Mutations in a nanobody against a DUF4313 domain-containing protein

The target is a DUF4313 domain-containing protein from Mammaliicoccus sciuri, and the binder is a nanobody, a single antibody domain. Residues are numbered sequentially along each chain, so the nanobody's numbers do not follow an antibody scheme.

Target sequence: MKVNYNNKTLKIDVELYLTGTTGIIAYDEDGEVYGQLTTNTVVPMLEEWITVDTNNYPSVDKALIEAGIIEQEPITYVHSGFCSYPMYSLTDEVCSIALESSE

Starting nanobody: DVQLQESGGGLVQAGGSLRLSCAASGSVDSFRGMGWWRQAPGKEREFVARIDKDGIITLADSVKGRFTISIDSAENTLALQMNRLKPEDTAVYYCFARHRGEYWGQGTQVTVSS

Predicted starting complex, target first:
Amino acid sequence: MKVNYNNKTLKIDVELYLTGTTGIIAYDEDGEVYGQLTTNTVVPMLEEWITVDTNNYPSVDKALIEAGIIEQEPITYVHSGFCSYPMYSLTDEVCSIALESSE
Amino acid sequence: DVQLQESGGGLVQAGGSLRLSCAASGSVDSFRGMGWWRQAPGKEREFVARIDKDGIITLADSVKGRFTISIDSAENTLALQMNRLKPEDTAVYYCFARHRGEYWGQGTQVTVSS
């Protein structure tokens, strides 16, 4: 999966489950780790719910929406320290791909 | 394509009970999960309860032991039984369902007076 962010094309990898959480890791075009675009959140979670790290990656949620990775409206906001992080649902397409790879 | 309609909200005294229902337009047995979120005035939306297609139930810590979630396949509804209600349970309660996408109801008001 690919996302355009900060004039870069990033390769996105969606990691399912250690404890029922889902994360998004981004790689640059050279294959180097760009960063983790998600923050850890506390249960209760469906595997399709993610919290986007808009503090370290300003507006990356908009890029993820444009790429069809997350739904358009946040479910809620999670507060941690002085930061507020939007929580989104993954799109059905992305959930289907991630579920296939976790077989 | 899935429509959800909540009912059963209202005004109740603290210590009382309410039963919320959520009617679905698609078969509830085909959903990957259903549940409830709530939002009190001036607060962020808060998770309440979820039941998945395997019958696994997750409850928020604040409602454990007081709330019960269930699916009624014959009525094609999701229910939330709320017992020993407290003023802090006052909120709009939203039904959600995950199927092909995620769907939300319009919400039903629950008000718990002291």
């Amino acid at each position: 999966m690919k996302v355009n962010y900060n004039n870069k094309t990033l390769k996105i990898d969606v990691e399912l489950y250690l404890t029922g959480t889902t994360g998004i890791i981004a790689y640059d075009e050279d294959g180097e780790v760009y960063g983790q675009l998600t923050t850890n959140t506390v249960v209760p979670m469906l595997e399709e719910w993610i919290t986007v790290d808009t503090n370290n990656y300003p507006s990356v949620d908009k890029a993820l929406i444009e790429a069809g990775i997350i739904e358009q409206e946040p479910i809620t906001y999670v507060h941690s320290g002085f930061c507020s992080y939007p929580m989104y649902s993954l799109t059905d397409e992305v959930c289907s791909i991630a579920l296939e790879s976790s077989e | 394509d899935v429509q959800l309609q909540e009912s059963g909200g209202g005004l109740v005294q603290a210590g009382g009970s309410l039963r919320l229902s959520c009617a679905a337009s698609g078969s509830v047995d085909s959903f990957r999960g259903m549940g409830w979120w709530r939002q009190a005035p001036g607060k962020e939306r808060e998770f309440v309860a979820r039941i998945d297609k395997d019958g696994i139930i997750t409850l928020a810590d604040s409602v454990k032991g007081r709330f019960t979630i269930s699916i009624d396949s014959a009525e094609n509804t999701l229910a939330l039984q709320m017992n020993r209600l407290k003023p802090e349970d006052t909120a709009v309660y939203y039904c959600f369902a995950r199927h092909r996408g995620e769907y939300w109801g319009q919400g039903t008001q629950v008000t718990v007076s002291s």

Every structure and every binding outcome below was computed, not measured, so each is a prediction.

The starting design was modelled on a patch of the target with two characters. One part is greasy and aromatic, built around W49, I75 and Y77. The other is acidic, with E47, E48, E71, E73 and D92 close together. Much of the nanobody's framework lay on the greasy part: W37 packed against W49, I75 and T76, W104 against I75, and F47 against P44 and W49. E44 packed on Y77 and hydrogen-bonded to H79, while the backbone of R45 hydrogen-bonded to T76. The loops covered the rest. In CDR1, R32 formed a salt bridge with D92. In CDR2, R50 packed on L46. In CDR3, F96 packed on W49, R98 lay against E48 and hydrogen-bonded to the backbone of L90, and E102 hydrogen-bonded to W49 and S89 despite having E48, a like charge, nearby.

Each mutant below was built on the current lead, which at first was this starting design.

1. The first mutation was T58S, in CDR2. It yielded a binder predicted to grip the target about as firmly as the current lead, which stayed in place. T58 had only grazed the target's P44. S58 settled against P44 more closely, while the binder's F47 lost its own contact there. Serine is threonine without a methyl group, so a small effect is unsurprising.

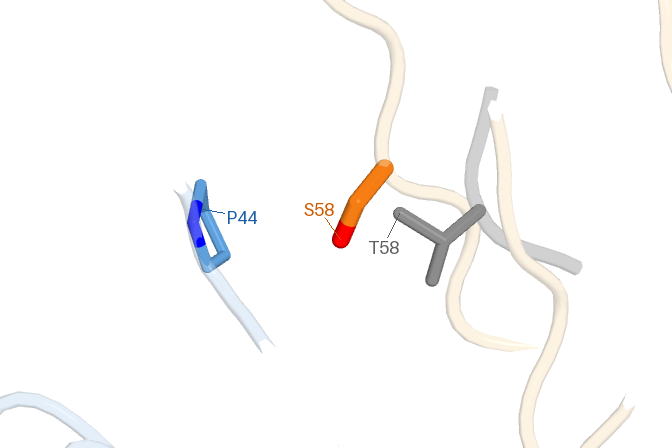
T58S in close-up, with the old side chain in gray, the new one in orange and the target's P44 in blue. Each close-up shows one of several predicted models, with close polar atoms joined by dashes; the discussion ignores those that don't recur across predictions.

2. The next mutant paired R32P in CDR1 with R100F in CDR3. Relative to the current lead, it probably bound far worse, and it was dropped. R32 had made the salt bridge with D92, and R100 had sat at the edge of the same residue. The mutant could not be placed reliably on the target, so it has no new contacts to compare. Proline carries no charge to answer D92, a likely contributor, but the two mutations cannot be separated here.

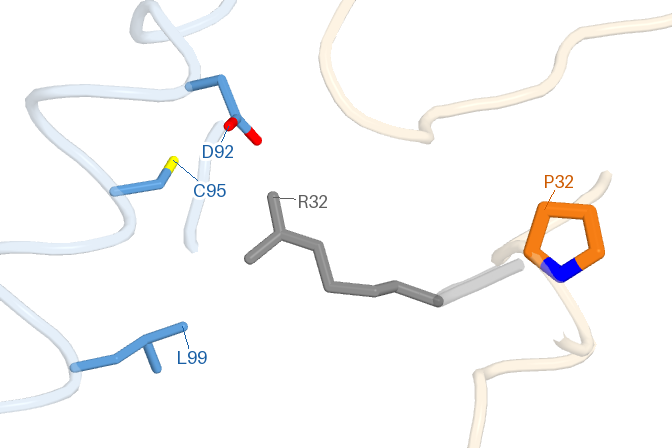
R32P in close-up, laid onto the earlier design's pose, with the target's D92, C95 and L99.

3. R32Y changed the same CDR1 position alone. The model estimated that it greatly diminished binding, and the lead was unchanged. Tyrosine is large and can hydrogen-bond, but it is neutral, so the salt bridge with D92 could not be kept. That loss probably matters, although the model gave no dependable pose to show what replaced it.

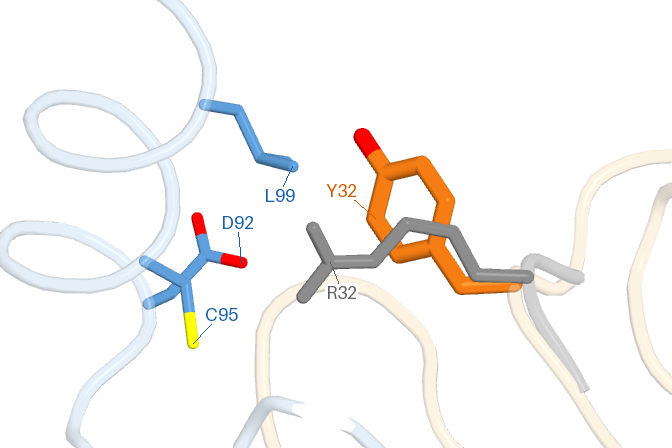
R32Y in close-up, laid onto the earlier design's pose, with the target's D92, C95 and L99.

4. E102H replaced an acidic CDR3 residue. The mutant was predicted to bind the target far less avidly than the current lead, and it was not kept. On charge alone this is surprising, because E102 sat near the target's E48. But E102 also hydrogen-bonded to W49 and S89, and histidine, with a differently shaped ring, may not have been able to replace those bonds. Its pose was too uncertain to check.

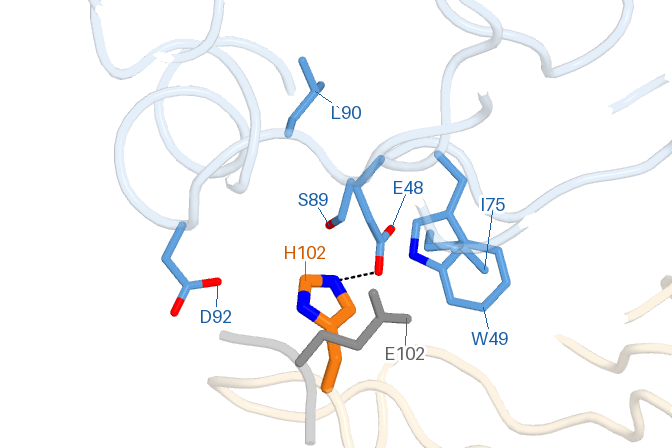
E102H in close-up, with the target's E48, W49, I75, S89, L90 and D92.

5. R98Y and R100L were made together in CDR3. The double mutant was predicted to be a far weaker binder than the current lead, which remained. R98 had packed on E48 and hydrogen-bonded to the backbone of L90, while R100 had only skirted D92. Both mutations removed positive charge facing an acidic surface, which may explain the drop. No trustworthy pose emerged, and the pair does not show which change did more harm.

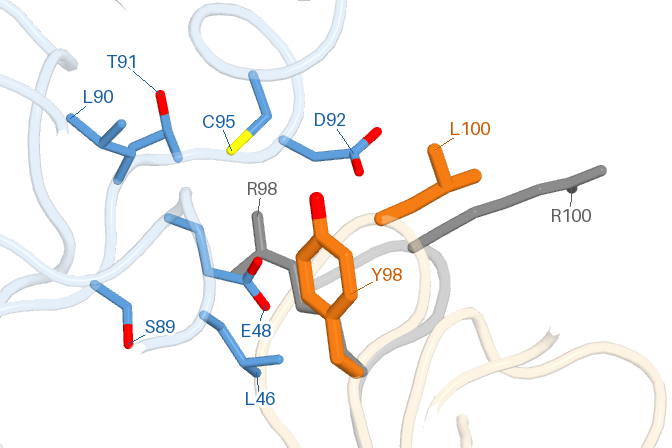
R98Y and R100L in close-up, laid onto the earlier design's pose, with the target's L46, E48, S89, L90, T91, D92 and C95.

6. R32Y returned, now joined by R98P. The combination was predicted to impair binding severely, and the lead stood. It removed the arginine facing D92 and the one reaching E48 and L90. R32Y alone had already been predicted to do great damage, so this result says little about proline at 98. Again the model could not settle on a pose.

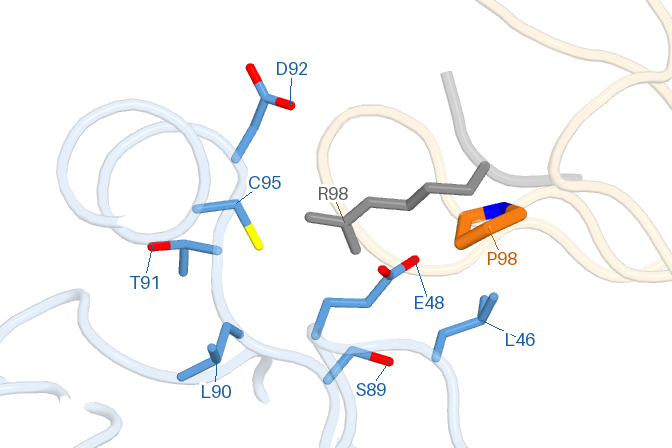
R98P in close-up, laid onto the earlier design's pose, with the target's L46, E48, S89, L90, T91, D92 and C95.

7. R98V tested position 98 by itself. It yielded a binder predicted to grip the target much less firmly than the current lead, so R98 was retained. Valine is short and nonpolar. It can neither hydrogen-bond through its side chain to the backbone of L90 nor offer charge to E48, the probable reason for the loss. The mutant's own position on the target was unclear.

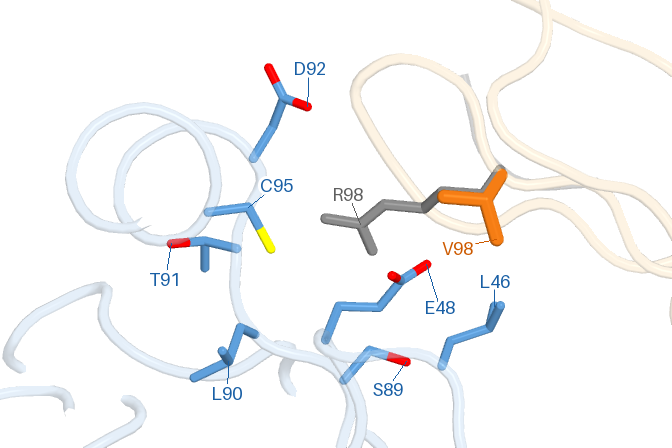
R98V in close-up, laid onto the earlier design's pose, with the target's L46, E48, S89, L90, T91, D92 and C95.

8. R32M in CDR1 came with G101D in CDR3. Relative to the current lead, this mutant probably bound far worse and was set aside. R32 had paired with D92, and G101 had lain just beside it. One mutation removed a positive charge near D92 and the other added a negative one, so repulsion is a reasonable suspicion. Their shares cannot be divided, and the pose was unreliable.

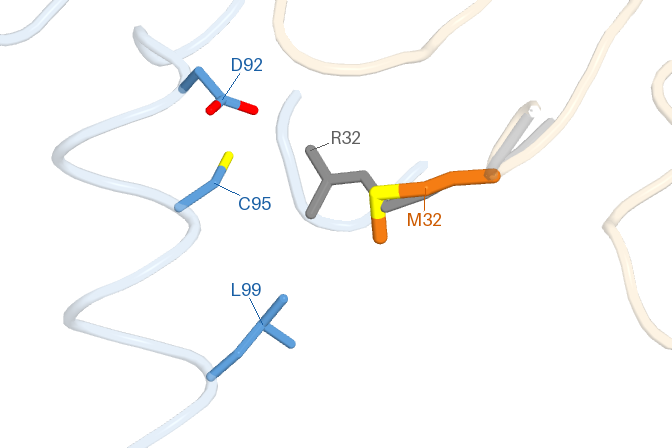
R32M in close-up, laid onto the earlier design's pose, with the target's D92, C95 and L99.

9. F96W exchanged one aromatic CDR3 residue for a larger one. The model estimated that it boosted binding, and W96 was carried forward in a new lead. Like F96, W96 packed on the target's W49, and its broader ring system may suit that aromatic neighbor. Contacts elsewhere shifted too: R32 gained a salt bridge with E48, R98 packed on and formed a salt bridge with E71, and E102 lost its hydrogen bond to W49.

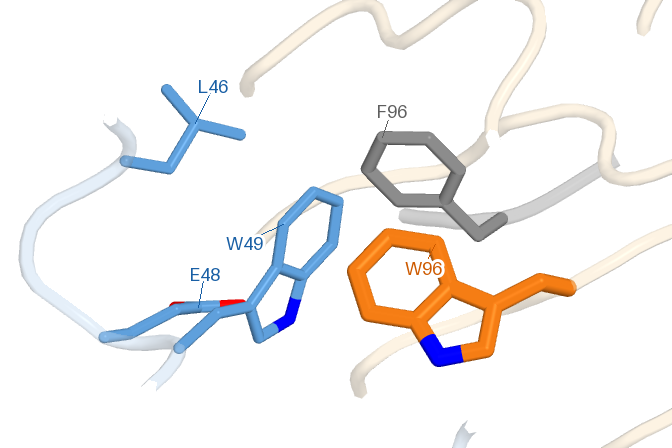
F96W in close-up, with the target's L46, E48 and W49.

10. R50T altered CDR2. The mutant was predicted to bind the target far less avidly than the current lead, and R50 stayed. In that lead, R50 packed on L46 and W49 and formed a salt bridge with E48. Threonine is uncharged and much shorter, so it could not have kept that salt bridge, a likely cause of the loss. Its pose was not dependable enough to reveal more.

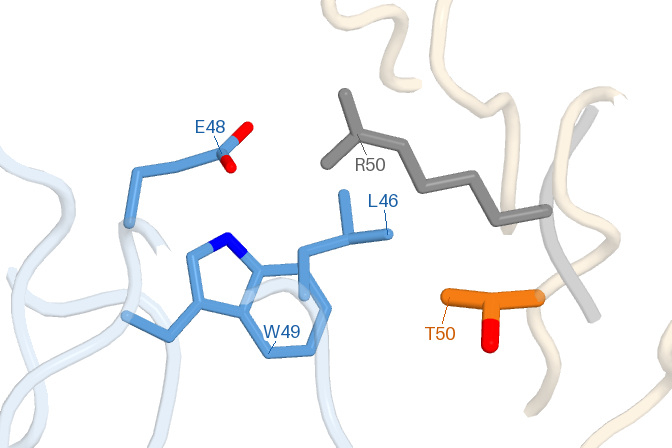
R50T in close-up, with the target's L46, E48 and W49.

11. T58S was tried again, this time with R98H. The double mutant was predicted to be a stronger binder than the current lead, and both mutations were carried forward. R98 had packed on E71, formed salt bridges with E71 and D92, and hydrogen-bonded to the backbone of L90. H98 kept only the packing and a hydrogen bond to E71. Meanwhile R32 gained a hydrogen bond to the backbone of L90 and packed on C95. Perhaps the smaller histidine left R32 more room. S58 packed on L46, which T58 had only touched.

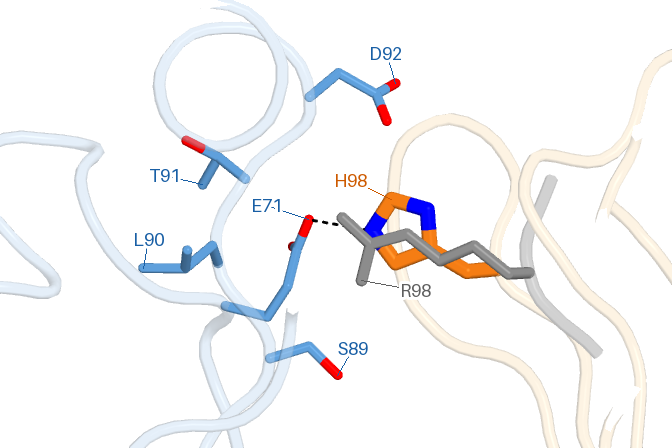
R98H in close-up, with the target's E71, S89, L90, T91 and D92.

12. R32K was combined with R100F. The pair was predicted to impair binding severely, and neither mutation was kept. By now R32 formed salt bridges with E48 and D92, hydrogen-bonded to the backbone of L90 and T91, and packed on C95. Lysine keeps the positive charge but has fewer groups for hydrogen bonding, so it may not have covered all those roles. R100F could also be to blame, and no clear pose was available to decide.

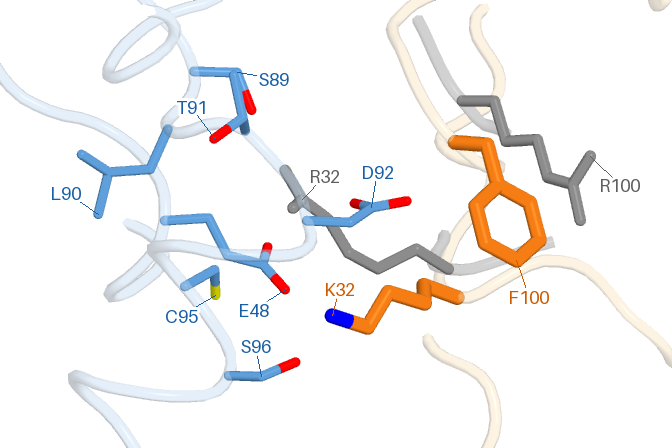
R32K and R100F in close-up, with the target's E48, S89, L90, T91, D92, C95 and S96.

13. S58F was paired with H98R, which restored the earlier arginine. This yielded a binder predicted to grip the target less firmly than the current lead, which was unchanged. F58 still packed on L46. R98 recovered its salt bridges with E71 and D92 and its hydrogen bond to the backbone of L90, but R32 lost its own bond to L90. The two arginines may compete for that spot, though this mutant alone cannot clear S58F.

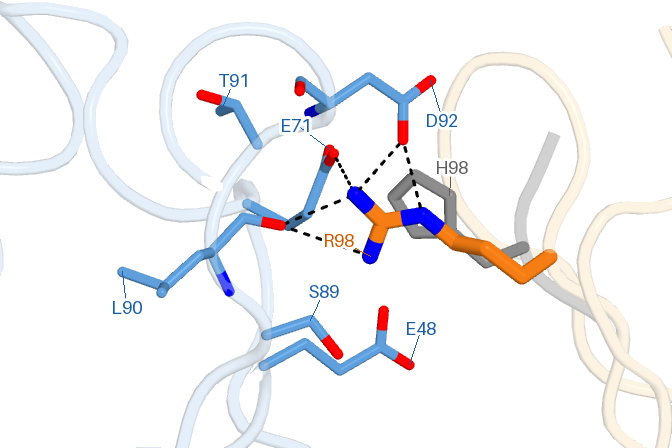
H98R in close-up, with the target's E48, E71, S89, L90, T91 and D92.

14. S58D and E102Y were made together. Relative to the current lead, the mutant probably bound far worse, and it was rejected. S58 had packed on L46; E102 had packed on E71, I75 and S89 and hydrogen-bonded to S89. Aspartate at 58 put a negative charge near an acidic part of the target, which may have hurt. The contribution of E102Y is unknown, and the pose was too doubtful to help.

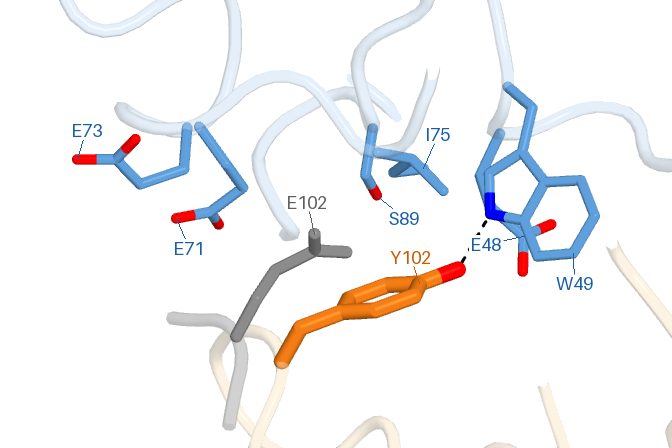
E102Y in close-up, with the target's E48, W49, E71, E73, I75 and S89.

15. R32Y appeared once more, alongside S58W. The model estimated that the pair greatly diminished binding, so the lead held. Tyrosine could not replace the salt bridges that R32 made with E48 and D92, the likeliest problem given its earlier result alone. Whether tryptophan at 58 could lie against L46 remains open, since the mutant had no reliable pose.

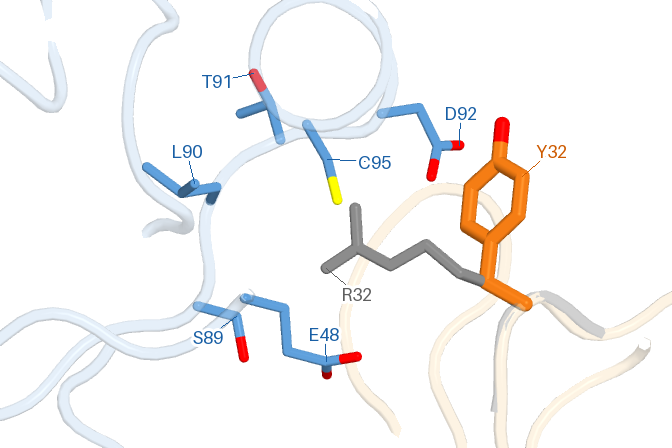
R32Y in close-up, laid onto the earlier design's pose, with the target's E48, S89, L90, T91, D92 and C95.

16. H98R was now made alone. The mutant was predicted to bind the target less avidly than the current lead, and H98 remained. R98 regained its salt bridges with E71 and D92 and its bond to the backbone of L90. In exchange, R32 lost its hydrogen bond to L90 and its packing on C95, and S58 lost its contact with L46. This isolates position 98: the longer arginine gained contacts for itself, but probably at its neighbors' expense.

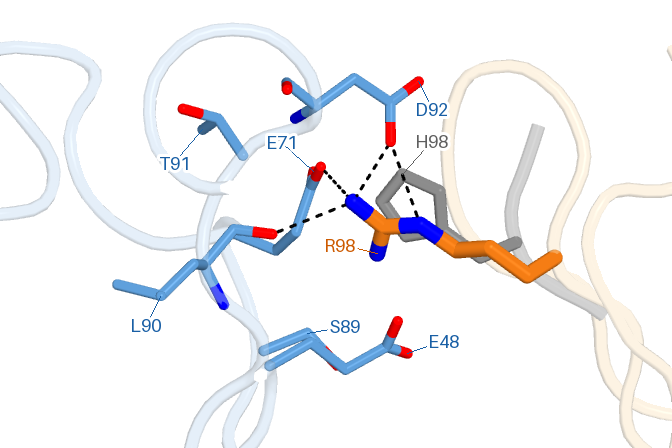
H98R in close-up, with the target's E48, E71, S89, L90, T91 and D92.

17. G101N gave a CDR3 glycine a side chain. The mutant was predicted to be a far weaker binder than the current lead, and G101 was kept. Glycine had only brushed E71, so no strong contact was at stake. Asparagine's added bulk may not fit there, or may disturb the loop, but without a firm pose this is a guess.

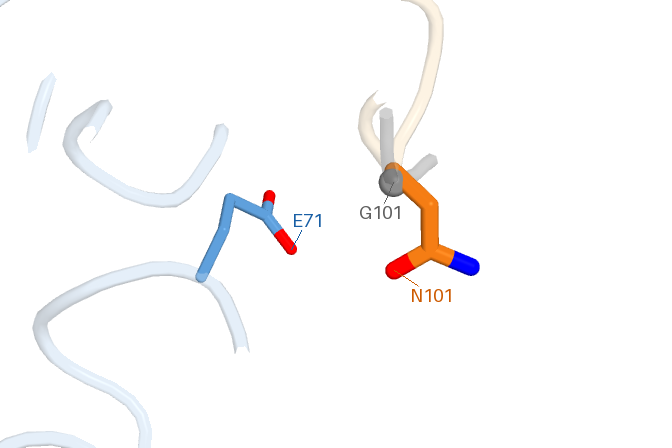
G101N in close-up, laid onto the earlier design's pose, with the target's E71.

18. R100Q changed another CDR3 residue. The mutation was predicted to strengthen binding relative to the current lead, and Q100 was carried forward. Like R100, Q100 only grazed D92. Elsewhere, W96 gained packing on E48 and F47 lost its contact with M45. These small shifts do not really explain the predicted gain.

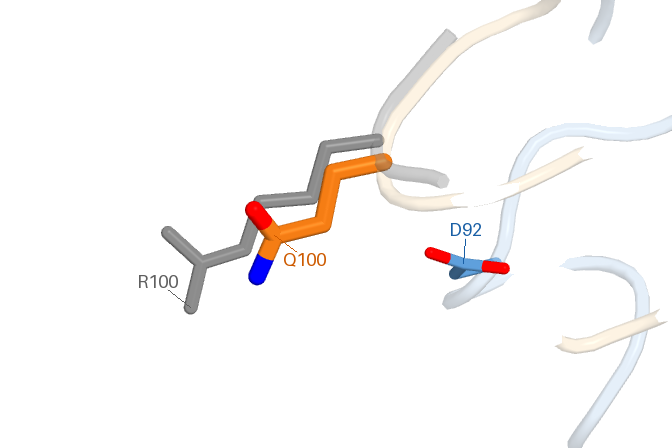
R100Q in close-up, with the target's D92.

The last mutant was therefore the best overall, carrying T58S, F96W, R98H and R100Q. It was predicted to bind far better than the starting design, although its modelled interface earned only moderate confidence.

Final sequence: DVQLQESGGGLVQAGGSLRLSCAASGSVDSFRGMGWWRQAPGKEREFVARIDKDGIISLADSVKGRFTISIDSAENTLALQMNRLKPEDTAVYYCWAHHQGEYWGQGTQVTVSS

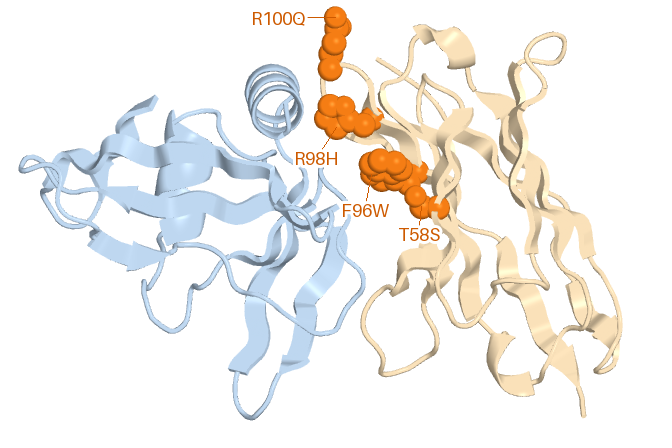
The whole final complex, with the target in pale blue, the binder in pale orange and the side chains that differ from the start as orange spheres.

For this target, the predictions favor a binder that answers acidic and greasy surfaces at once. Arginine is the clear choice at 32, where it reaches E48, D92 and the backbone of L90 and T91. Tyrosine was predicted to do badly there even alone, while lysine was tested only alongside R100F, so lysine is doubtful, not excluded. Arginine also suits 50, beside L46, W49 and E48; threonine did not.

At 96, a large aromatic residue should face W49, with tryptophan favored over phenylalanine. At 98, a polar side chain of moderate size works best: histidine was preferred to arginine, while valine was much worse than arginine. Glutamate should stay at 102, where it bonds to S89; histidine fared far worse there, and tyrosine was tested only with S58D. Glycine should stay at 101.

Position 58 accepts serine or threonine about equally, but adding a negative charge there looks risky. At 100, glutamine was favored over arginine for reasons the contacts leave unclear. The framework residues W37, E44, R45, F47 and W104 were never mutated, so their importance is inferred only from their contacts. The main things to avoid are losing positive charge at 32 or 50 and assuming that more contacts at one residue, as with arginine at 98, must help the whole.